The target is a DUF465 domain-containing protein from Polyangiaceae.

Target sequence: MKQQVLSPRAFASIDTQEKLTLAEARHRELDARLQELGRRTYMTPDEQVEVVDLKKRKLLAKDEITSLRRNLAS

Starting nanobody, numbered sequentially along the chain: QVQLQESGGGLVQSGGSLRLSCAASRNKHPPVIMGWYRQAPGNQRELVASITSNLKPKYVDSVKGRFTISRDIAENTVYLQMNSLNPEDTAVYYCKGQTVTLLGVLAYWGKGTQVTVSS

Folding the sequences together gives this model.
Amino acid sequence: MKQQVLSPRAFASIDTQEKLTLAEARHRELDARLQELGRRTYMTPDEQVEVVDLKKRKLLAKDEITSLRRNLAS
Amino acid sequence: QVQLQESGGGLVQSGGSLRLSCAASRNKHPPVIMGWYRQAPGNQRELVASITSNLKPKYVDSVKGRFTISRDIAENTVYLQMNSLNPEDTAVYYCKGQTVTLLGVLAYWGKGTQVTVSS
Repeated sequence: MKQQVLSPRAFASIDTQEKLTLAEARHRELDARLQELGRRTYMTPDEQVEVVDLKKRKLLAKDEITSLRRNLAS
Repeated sequence: QVQLQESGGGLVQSGGSLRLSCAASRNKHPPVIMGWYRQAPGNQRELVASITSNLKPKYVDSVKGRFTISRDIAENTVYLQMNSLNPEDTAVYYCKGQTVTLLGVLAYWGKGTQVTVSS
């Protein structure tokens, strides 16, 4: 009954509606962290690197959301 | 940490009904998918029903029309209404939750509740 990070293979077996729900949640988590960092008057060098990574991951999540929504609508 | 608490199991005669509940503890990352799985002795744990935070349900074929999953988002609770039960529904029923963090998708399981359907 312990928490477990899903493997890529386990994630791939999830249906399209569930994948969309998870991708939307991931986008929100990435966006929330970016907003938190953006409220700071100073960011450490490590936090500056984090922002670049988060923006890339957020873009990828948005592309996935768009693709999944098209699949569900067709 | 998300914790799941199941309730509502028990003994029921064939043709009867039970309603299972699963409450998730409050958490920074509440579950975005919740569902019910079941396991009879000697078998693999199998999906029964799941529901997204957008209230989109899915069911395994053997329970369609008999079982209804529902979710109260405000209380972080999922329900399984089980009607027209038969002895083949006898199993331990487990609640599962999935959430998303910056590190990935996490899955959690409850401890299970026994459902026994007598003939």

All structures and binding effects described here were computed, and none was measured.

The first variant combined Thr52Asn in the binder's CDR2 with Val105Tyr in CDR3. Thr52 had packed against target Thr21, while Val105 had lain against target Leu6 and Leu22, with backbone hydrogen bonding to Leu6. By the model, this variant was less likely to bind than the starting design, which remained the running best. The tyrosine additionally reached target Phe11, Arg26 and Glu64, but Asn52 only grazed Thr21, and binder His29 lost target Glu29. Those losses may have outweighed the gains.

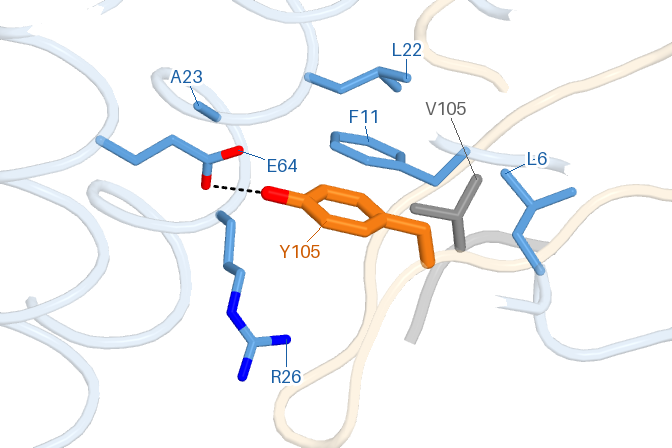
Val105Tyr near target Leu6, Phe11, Leu22, Arg26 and Glu64, with the old side chain gray, the new one orange and the target blue. Throughout, dashed lines are the polar contacts of just the one model drawn; a bond that most other predictions lack is treated as absent in the text.

Next came Lys58Arg in CDR2 and Gln98Thr in CDR3. Lys58 had formed salt bridges with target Asp15 and Glu18, and Gln98 had brushed target Leu6 and Ile14. The model rated this variant more likely to bind, and it became the running best. Arg58 kept the salt bridges, and Thr98 lightly touched target Leu6 and Leu22. Arginine's broad charged group may suit the acidic patch, although either mutation could have been responsible.

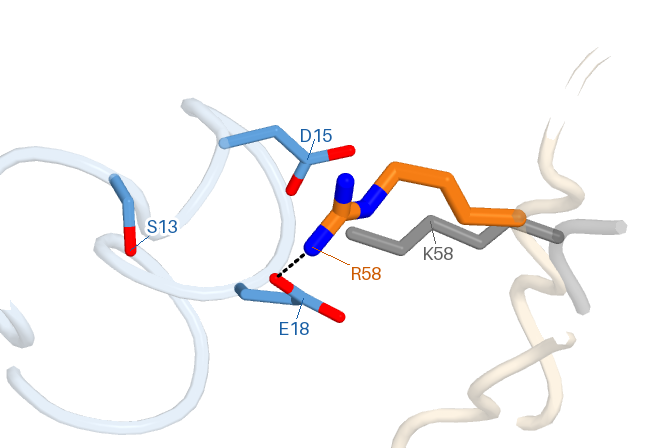
Lys58Arg beside target Ser13, Asp15 and Glu18.

Ile33Pro in CDR1 was paired with Leu106Ile in CDR3. Ile33 had rested on target Glu18 and Leu22, and Leu106 on target Val5. Binding became far less likely, by the model, and both mutations were dropped. No reliable placement on the target emerged. Proline restricts the backbone and lacks an amide hydrogen, so it may have distorted the end of CDR1, but its effect was not tested alone.

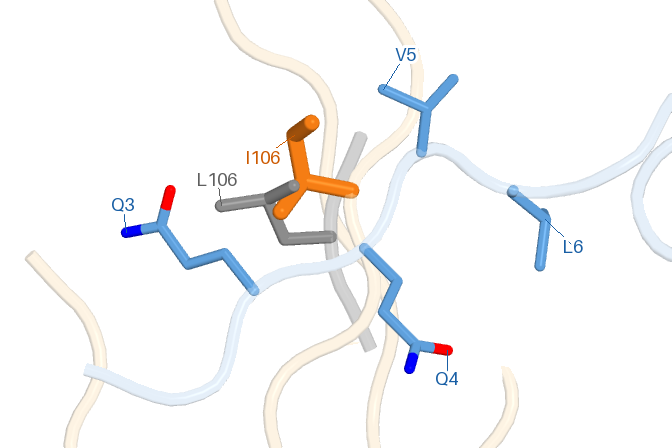
Leu106Ile with target Gln3, Gln4, Val5 and Leu6.

Leu102Phe and Leu103Arg changed neighboring CDR3 residues. Leu102 had packed against target Glu29, Leu30 and Arg33, with a backbone hydrogen bond to Arg57, whereas Leu103 had no lasting contact. The model judged the variant more likely to bind, making it the running best. Phe102 retained the leucine's contacts, and Arg103 just reached target Arg57. An aromatic ring plausibly covered Leu30 and the hydrocarbon parts of the nearby charged side chains more fully.

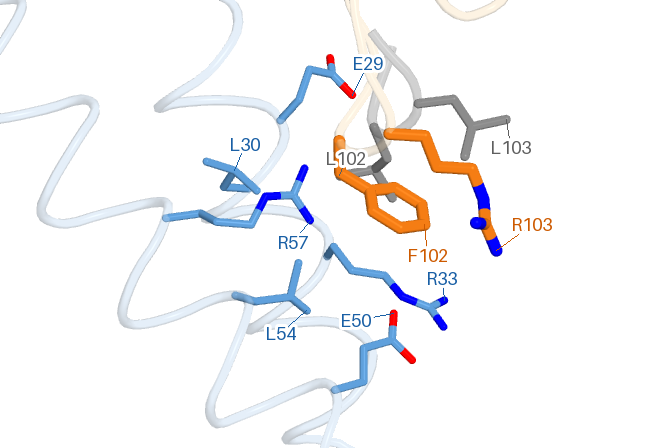
Leu102Phe and Leu103Arg with target Glu29, Leu30, Arg33, Glu50, Leu54 and Arg57.

The following variant carried Thr98Ser and Arg103Tyr, both in CDR3. Thr98 had only skimmed target Leu22, and Arg103 target Arg57. According to the model, it was much less likely to bind, so the running best stood. The complex could not be placed with confidence. Such faint original contacts did not explain the damage, which may have involved the shape of the loop.

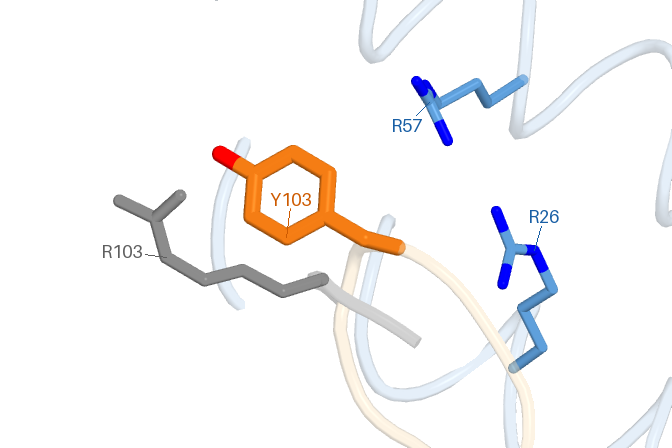
Arg103Tyr near target Arg26 and Arg57.

Ile33Phe and Thr98Leu enlarged binder residues near target Leu22. Ile33 had packed on that leucine and on target Glu18, while Thr98 had touched the leucine lightly. The modelled likelihood of binding fell sharply, and the variant was set aside. Again there was no dependable binding arrangement. Larger side chains facing the same stretch of helix may have left too little room for it.

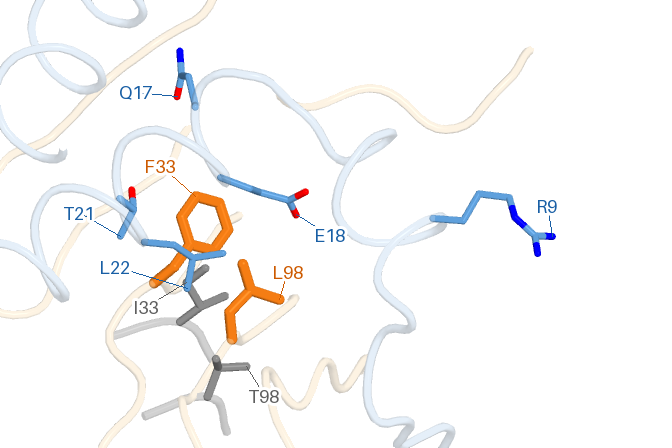
Ile33Phe and Thr98Leu with target Arg9, Gln17, Glu18, Thr21 and Leu22.

Val105Thr was tested alone, at a CDR3 position that by then had no persistent contact with the target. By the model, this variant was more likely to bind, and it took over as the running best. Thr105 made no lasting contact either, so the contacts did not account for the gain. Threonine has nearly valine's shape with a hydroxyl replacing a methyl, which may suit a position open to water.

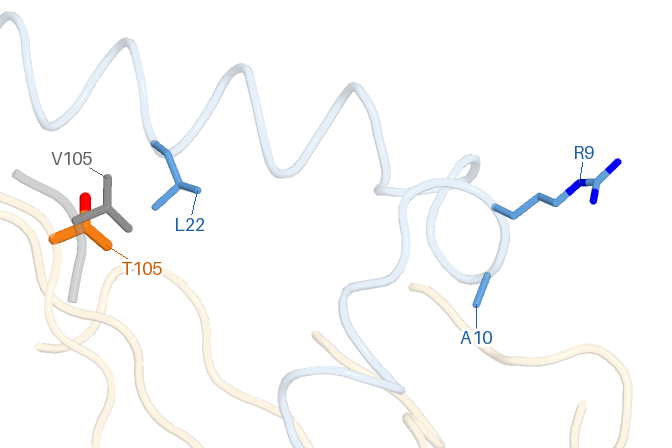
Val105Thr near target Arg9, Ala10 and Leu22.

Ser53Tyr in CDR2 came with Val100Ala in CDR3. Ser53 had grazed target Thr21, and Val100 had sat against target Ala25 and Arg26. The model found the pair less likely to bind, and neither was kept. The binder shifted, with Tyr53 packing on Thr21 and hydrogen bonding to target Arg28, while Ala100 retained the valine's partners. Alanine may have filled that space less well, or the tyrosine may have pushed the binder into a poorer fit.

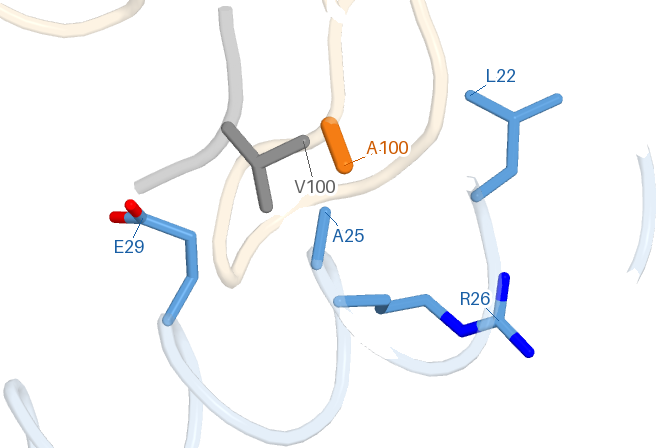
Val100Ala against target Leu22, Ala25, Arg26 and Glu29.

Phe102Leu restored the original CDR3 residue where the ring had packed on target Glu29, Leu30 and Arg33 and the backbone had bonded to Arg57. This made binding less likely, by the model, so phenylalanine stayed. Leucine kept the same partners, although the binder moved and its Val32 and Val100 picked up target Leu22. As a lone mutation, it showed that the model preferred phenylalanine here, probably for its larger packing surface.

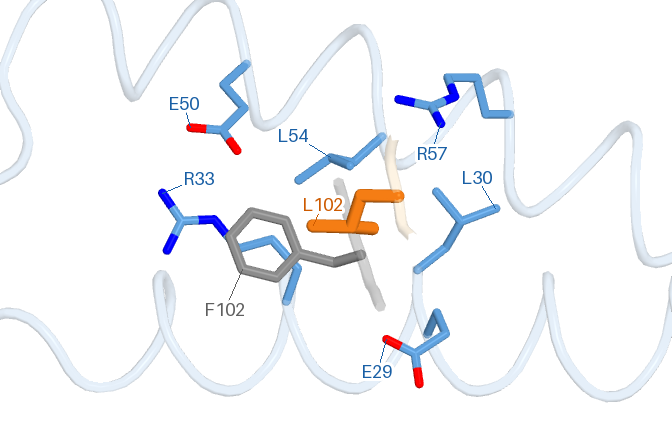
Phe102Leu with target Glu29, Leu30, Arg33, Glu50, Leu54 and Arg57.

Another variant joined Thr52Tyr in CDR2 to Thr101Ser in CDR3. Thr52 had packed on target Glu18 and Thr21, and Thr101 had brushed target Glu29. The model considered it less likely to bind than the running best, which was retained. Ser101 still brushed Glu29, but Tyr52 made only glancing contacts. The binder shifted, losing the hydrogen bond from its Ser50 to Glu18 and the packing of its Lys56 on target Gln17. The ring may have been too bulky to sit against the helix.

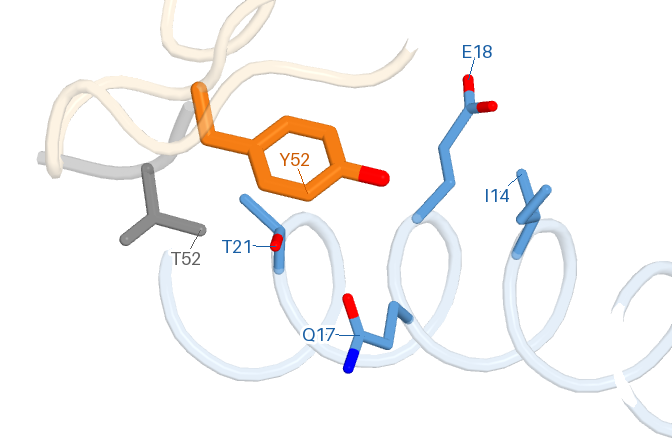
Thr52Tyr beside target Ile14, Gln17, Glu18 and Thr21.

Ser50Gly in CDR2 was combined with Thr105Ile in CDR3. Ser50 had hydrogen bonded to target Glu18, while Thr105 had no regular partner. Binding was less likely, by the model, and the variant was discarded. In a shifted complex, Gly50 hardly touched Glu18, and Ile105 packed on target Leu6 and Leu22. As with tyrosine at 105, added hydrophobic contact came without an overall gain, though removing the serine side chain may also have cost something.

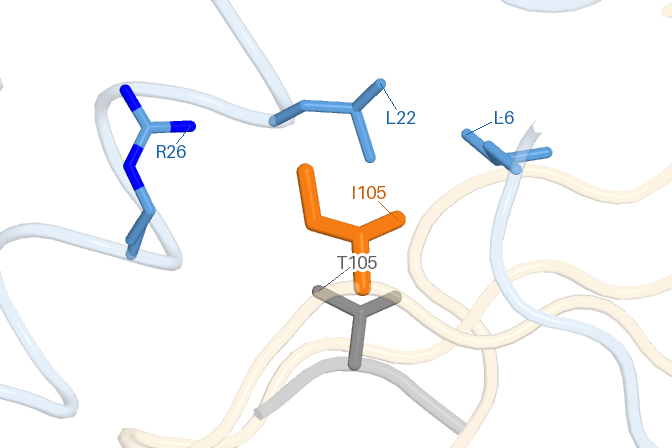
Thr105Ile near target Leu6, Leu22 and Arg26.

Lys56Gln in CDR2 was then tried with Thr98Ser in CDR3. Lys56 had lain against target Gln17, and Thr98 had skimmed target Leu22. The model ranked this variant less likely to bind, leaving the running best unchanged. Gln56 had no stable contact and binder Thr52 lost target Glu18, suggesting a looser hold by CDR2. Ser98 still skimmed Leu22, so serine here did not always prevent a defined complex, which cast more suspicion on the earlier Arg103Tyr.

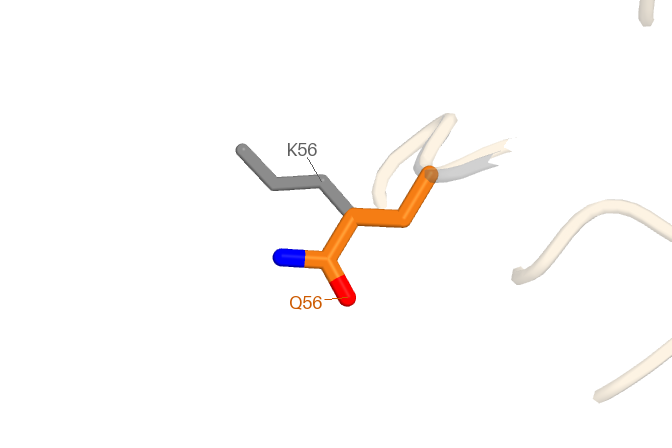
Lys56Gln, with the old binder laid onto the new pose and no target residue close enough to be drawn.

Thr101Tyr was a single mutation at a CDR3 residue that had only just touched target Glu29. By the model, the variant was far less likely to bind, and it was rejected. Tyr101 touched Glu29 just as lightly, so the contacts offered no explanation. Threonine's small, branched side chain may have helped shape the loop between binder Val100 and Phe102.

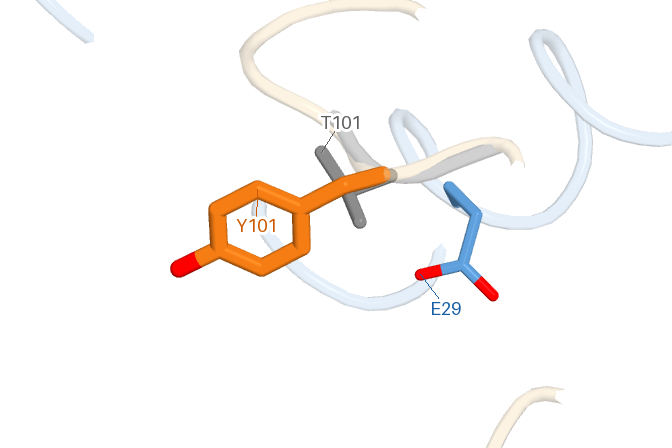
Thr101Tyr next to target Glu29.

Asn54Leu in CDR2 accompanied Thr101Gly in CDR3. Asn54 had grazed target Gln17, Thr21 and Glu24, and Thr101 target Glu29. The model made binding much less likely, and neither mutation was carried forward. Leu54 remained marginal, Gly101 had no lasting contact, and as the binder shifted its Phe102 lost its packing on target Glu29, Leu30 and Arg33. A flexible glycine may have unsettled the neighboring ring, consistent with a supporting role for Thr101.

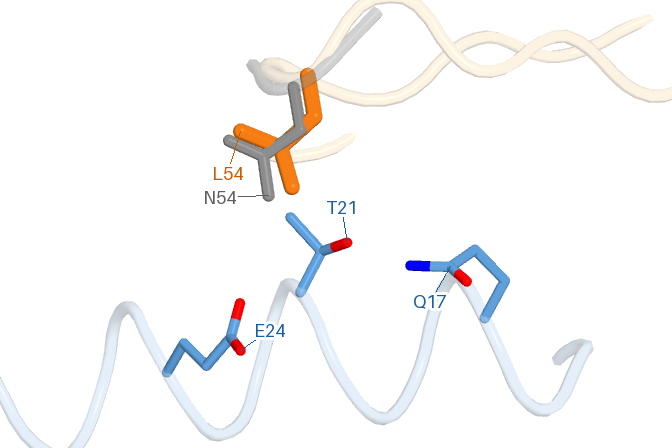
Asn54Leu near target Gln17, Thr21 and Glu24.

Ile33Met in CDR1 was paired with Phe102Lys in CDR3. Ile33 had packed on target Glu18 and Leu22, and Phe102 on target Glu29, Leu30 and Arg33, with its backbone bonded to Arg57. The result was far less likely to bind, by the model, and the running best held. No trustworthy complex was obtained. Lysine would bring positive charge near Leu30 and the target's arginines, while flexible methionine might fit less snugly than isoleucine, so either could have contributed.

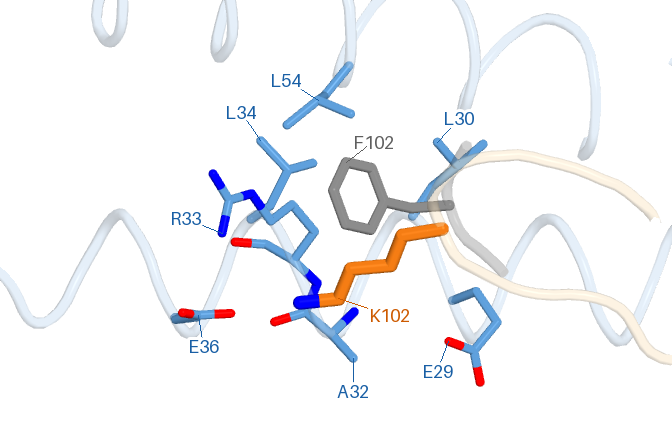
Phe102Lys, laid onto the earlier design's pose, with target residues including Glu29, Leu30, Arg33 and Leu54.

Ser50Gln and Ser53Asp both altered CDR2. Ser50 had hydrogen bonded to target Glu18, and Ser53 had brushed target Thr21. The model found this variant more likely to bind, and it became the running best. Gln50 only grazed Glu18, so that hydrogen bond proved dispensable, and Asp53 lightly touched target Arg28. As the binder shifted, its Val32 moved from Thr21 to target Ala25, its Ile33 gained Thr21, and its Arg58 hydrogen bonded to target Gln17. The new seating or attraction between Asp53 and Arg28 may have helped, but the mutations were not separated.

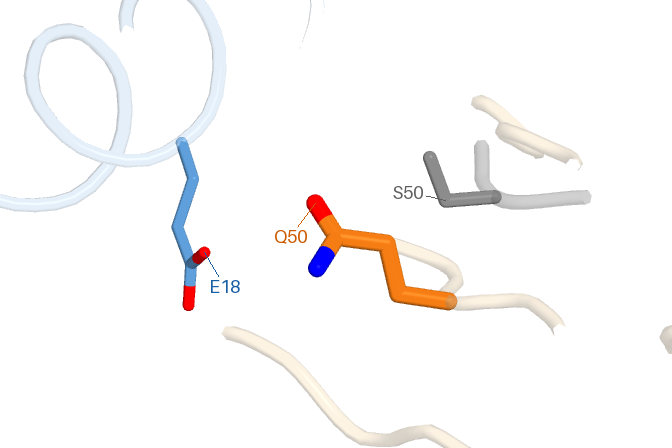
Ser50Gln beside target Glu18.

That variant was the overall best and, by the model, far more likely to bind than the starting design, with a confidently predicted interface. It carried Ser50Gln, Ser53Asp, Lys58Arg, Gln98Thr, Leu102Phe, Leu103Arg and Val105Thr.

Final sequence: QVQLQESGGGLVQSGGSLRLSCAASRNKHPPVIMGWYRQAPGNQRELVAQITDNLKPRYVDSVKGRFTISRDIAENTVYLQMNSLNPEDTAVYYCKGTTVTFRGTLAYWGKGTQVTVSS

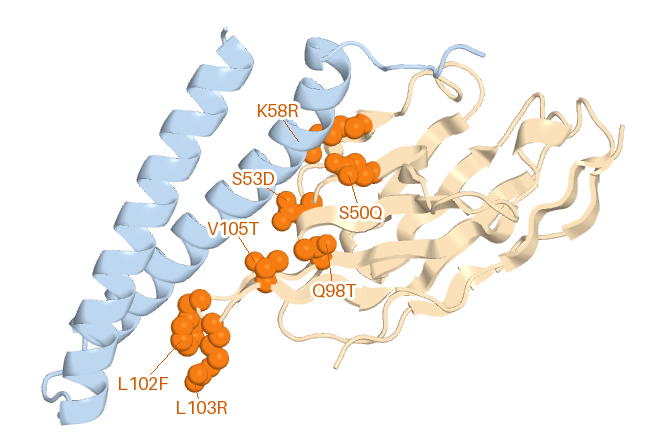
The whole final complex, with the target pale blue, the binder pale orange and side chains that differ from the start as orange spheres.

The predictions favored a binder with compact side chains along the target's helical face: Val32 on target Ala25, Ile33 on Glu18, Thr21 and Leu22, Thr98 on Leu22, and Val100 on Ala25 and Arg26. At one end, they favored an aromatic residue at binder position 102, packing on target Glu29, Leu30 and Arg33 with its backbone bonded to Arg57. At the other, the long, polar binder Arg58 hydrogen bonded to target Gln17 and Thr21. Single mutations supported phenylalanine at 102 and threonine at both 101 and 105, while the other preferences rested on pairs.

The predictions argued against replacing binder Thr101 or Ile33, although Ile33 was never changed alone. Variants with a larger residue at 52, or a bulky hydrophobic one at 53, 98 or 105, also fared worse. Extra contacts did not reliably raise the modelled likelihood of binding, and the favored designs kept a close fit to the helix with the residues supporting CDR3 intact.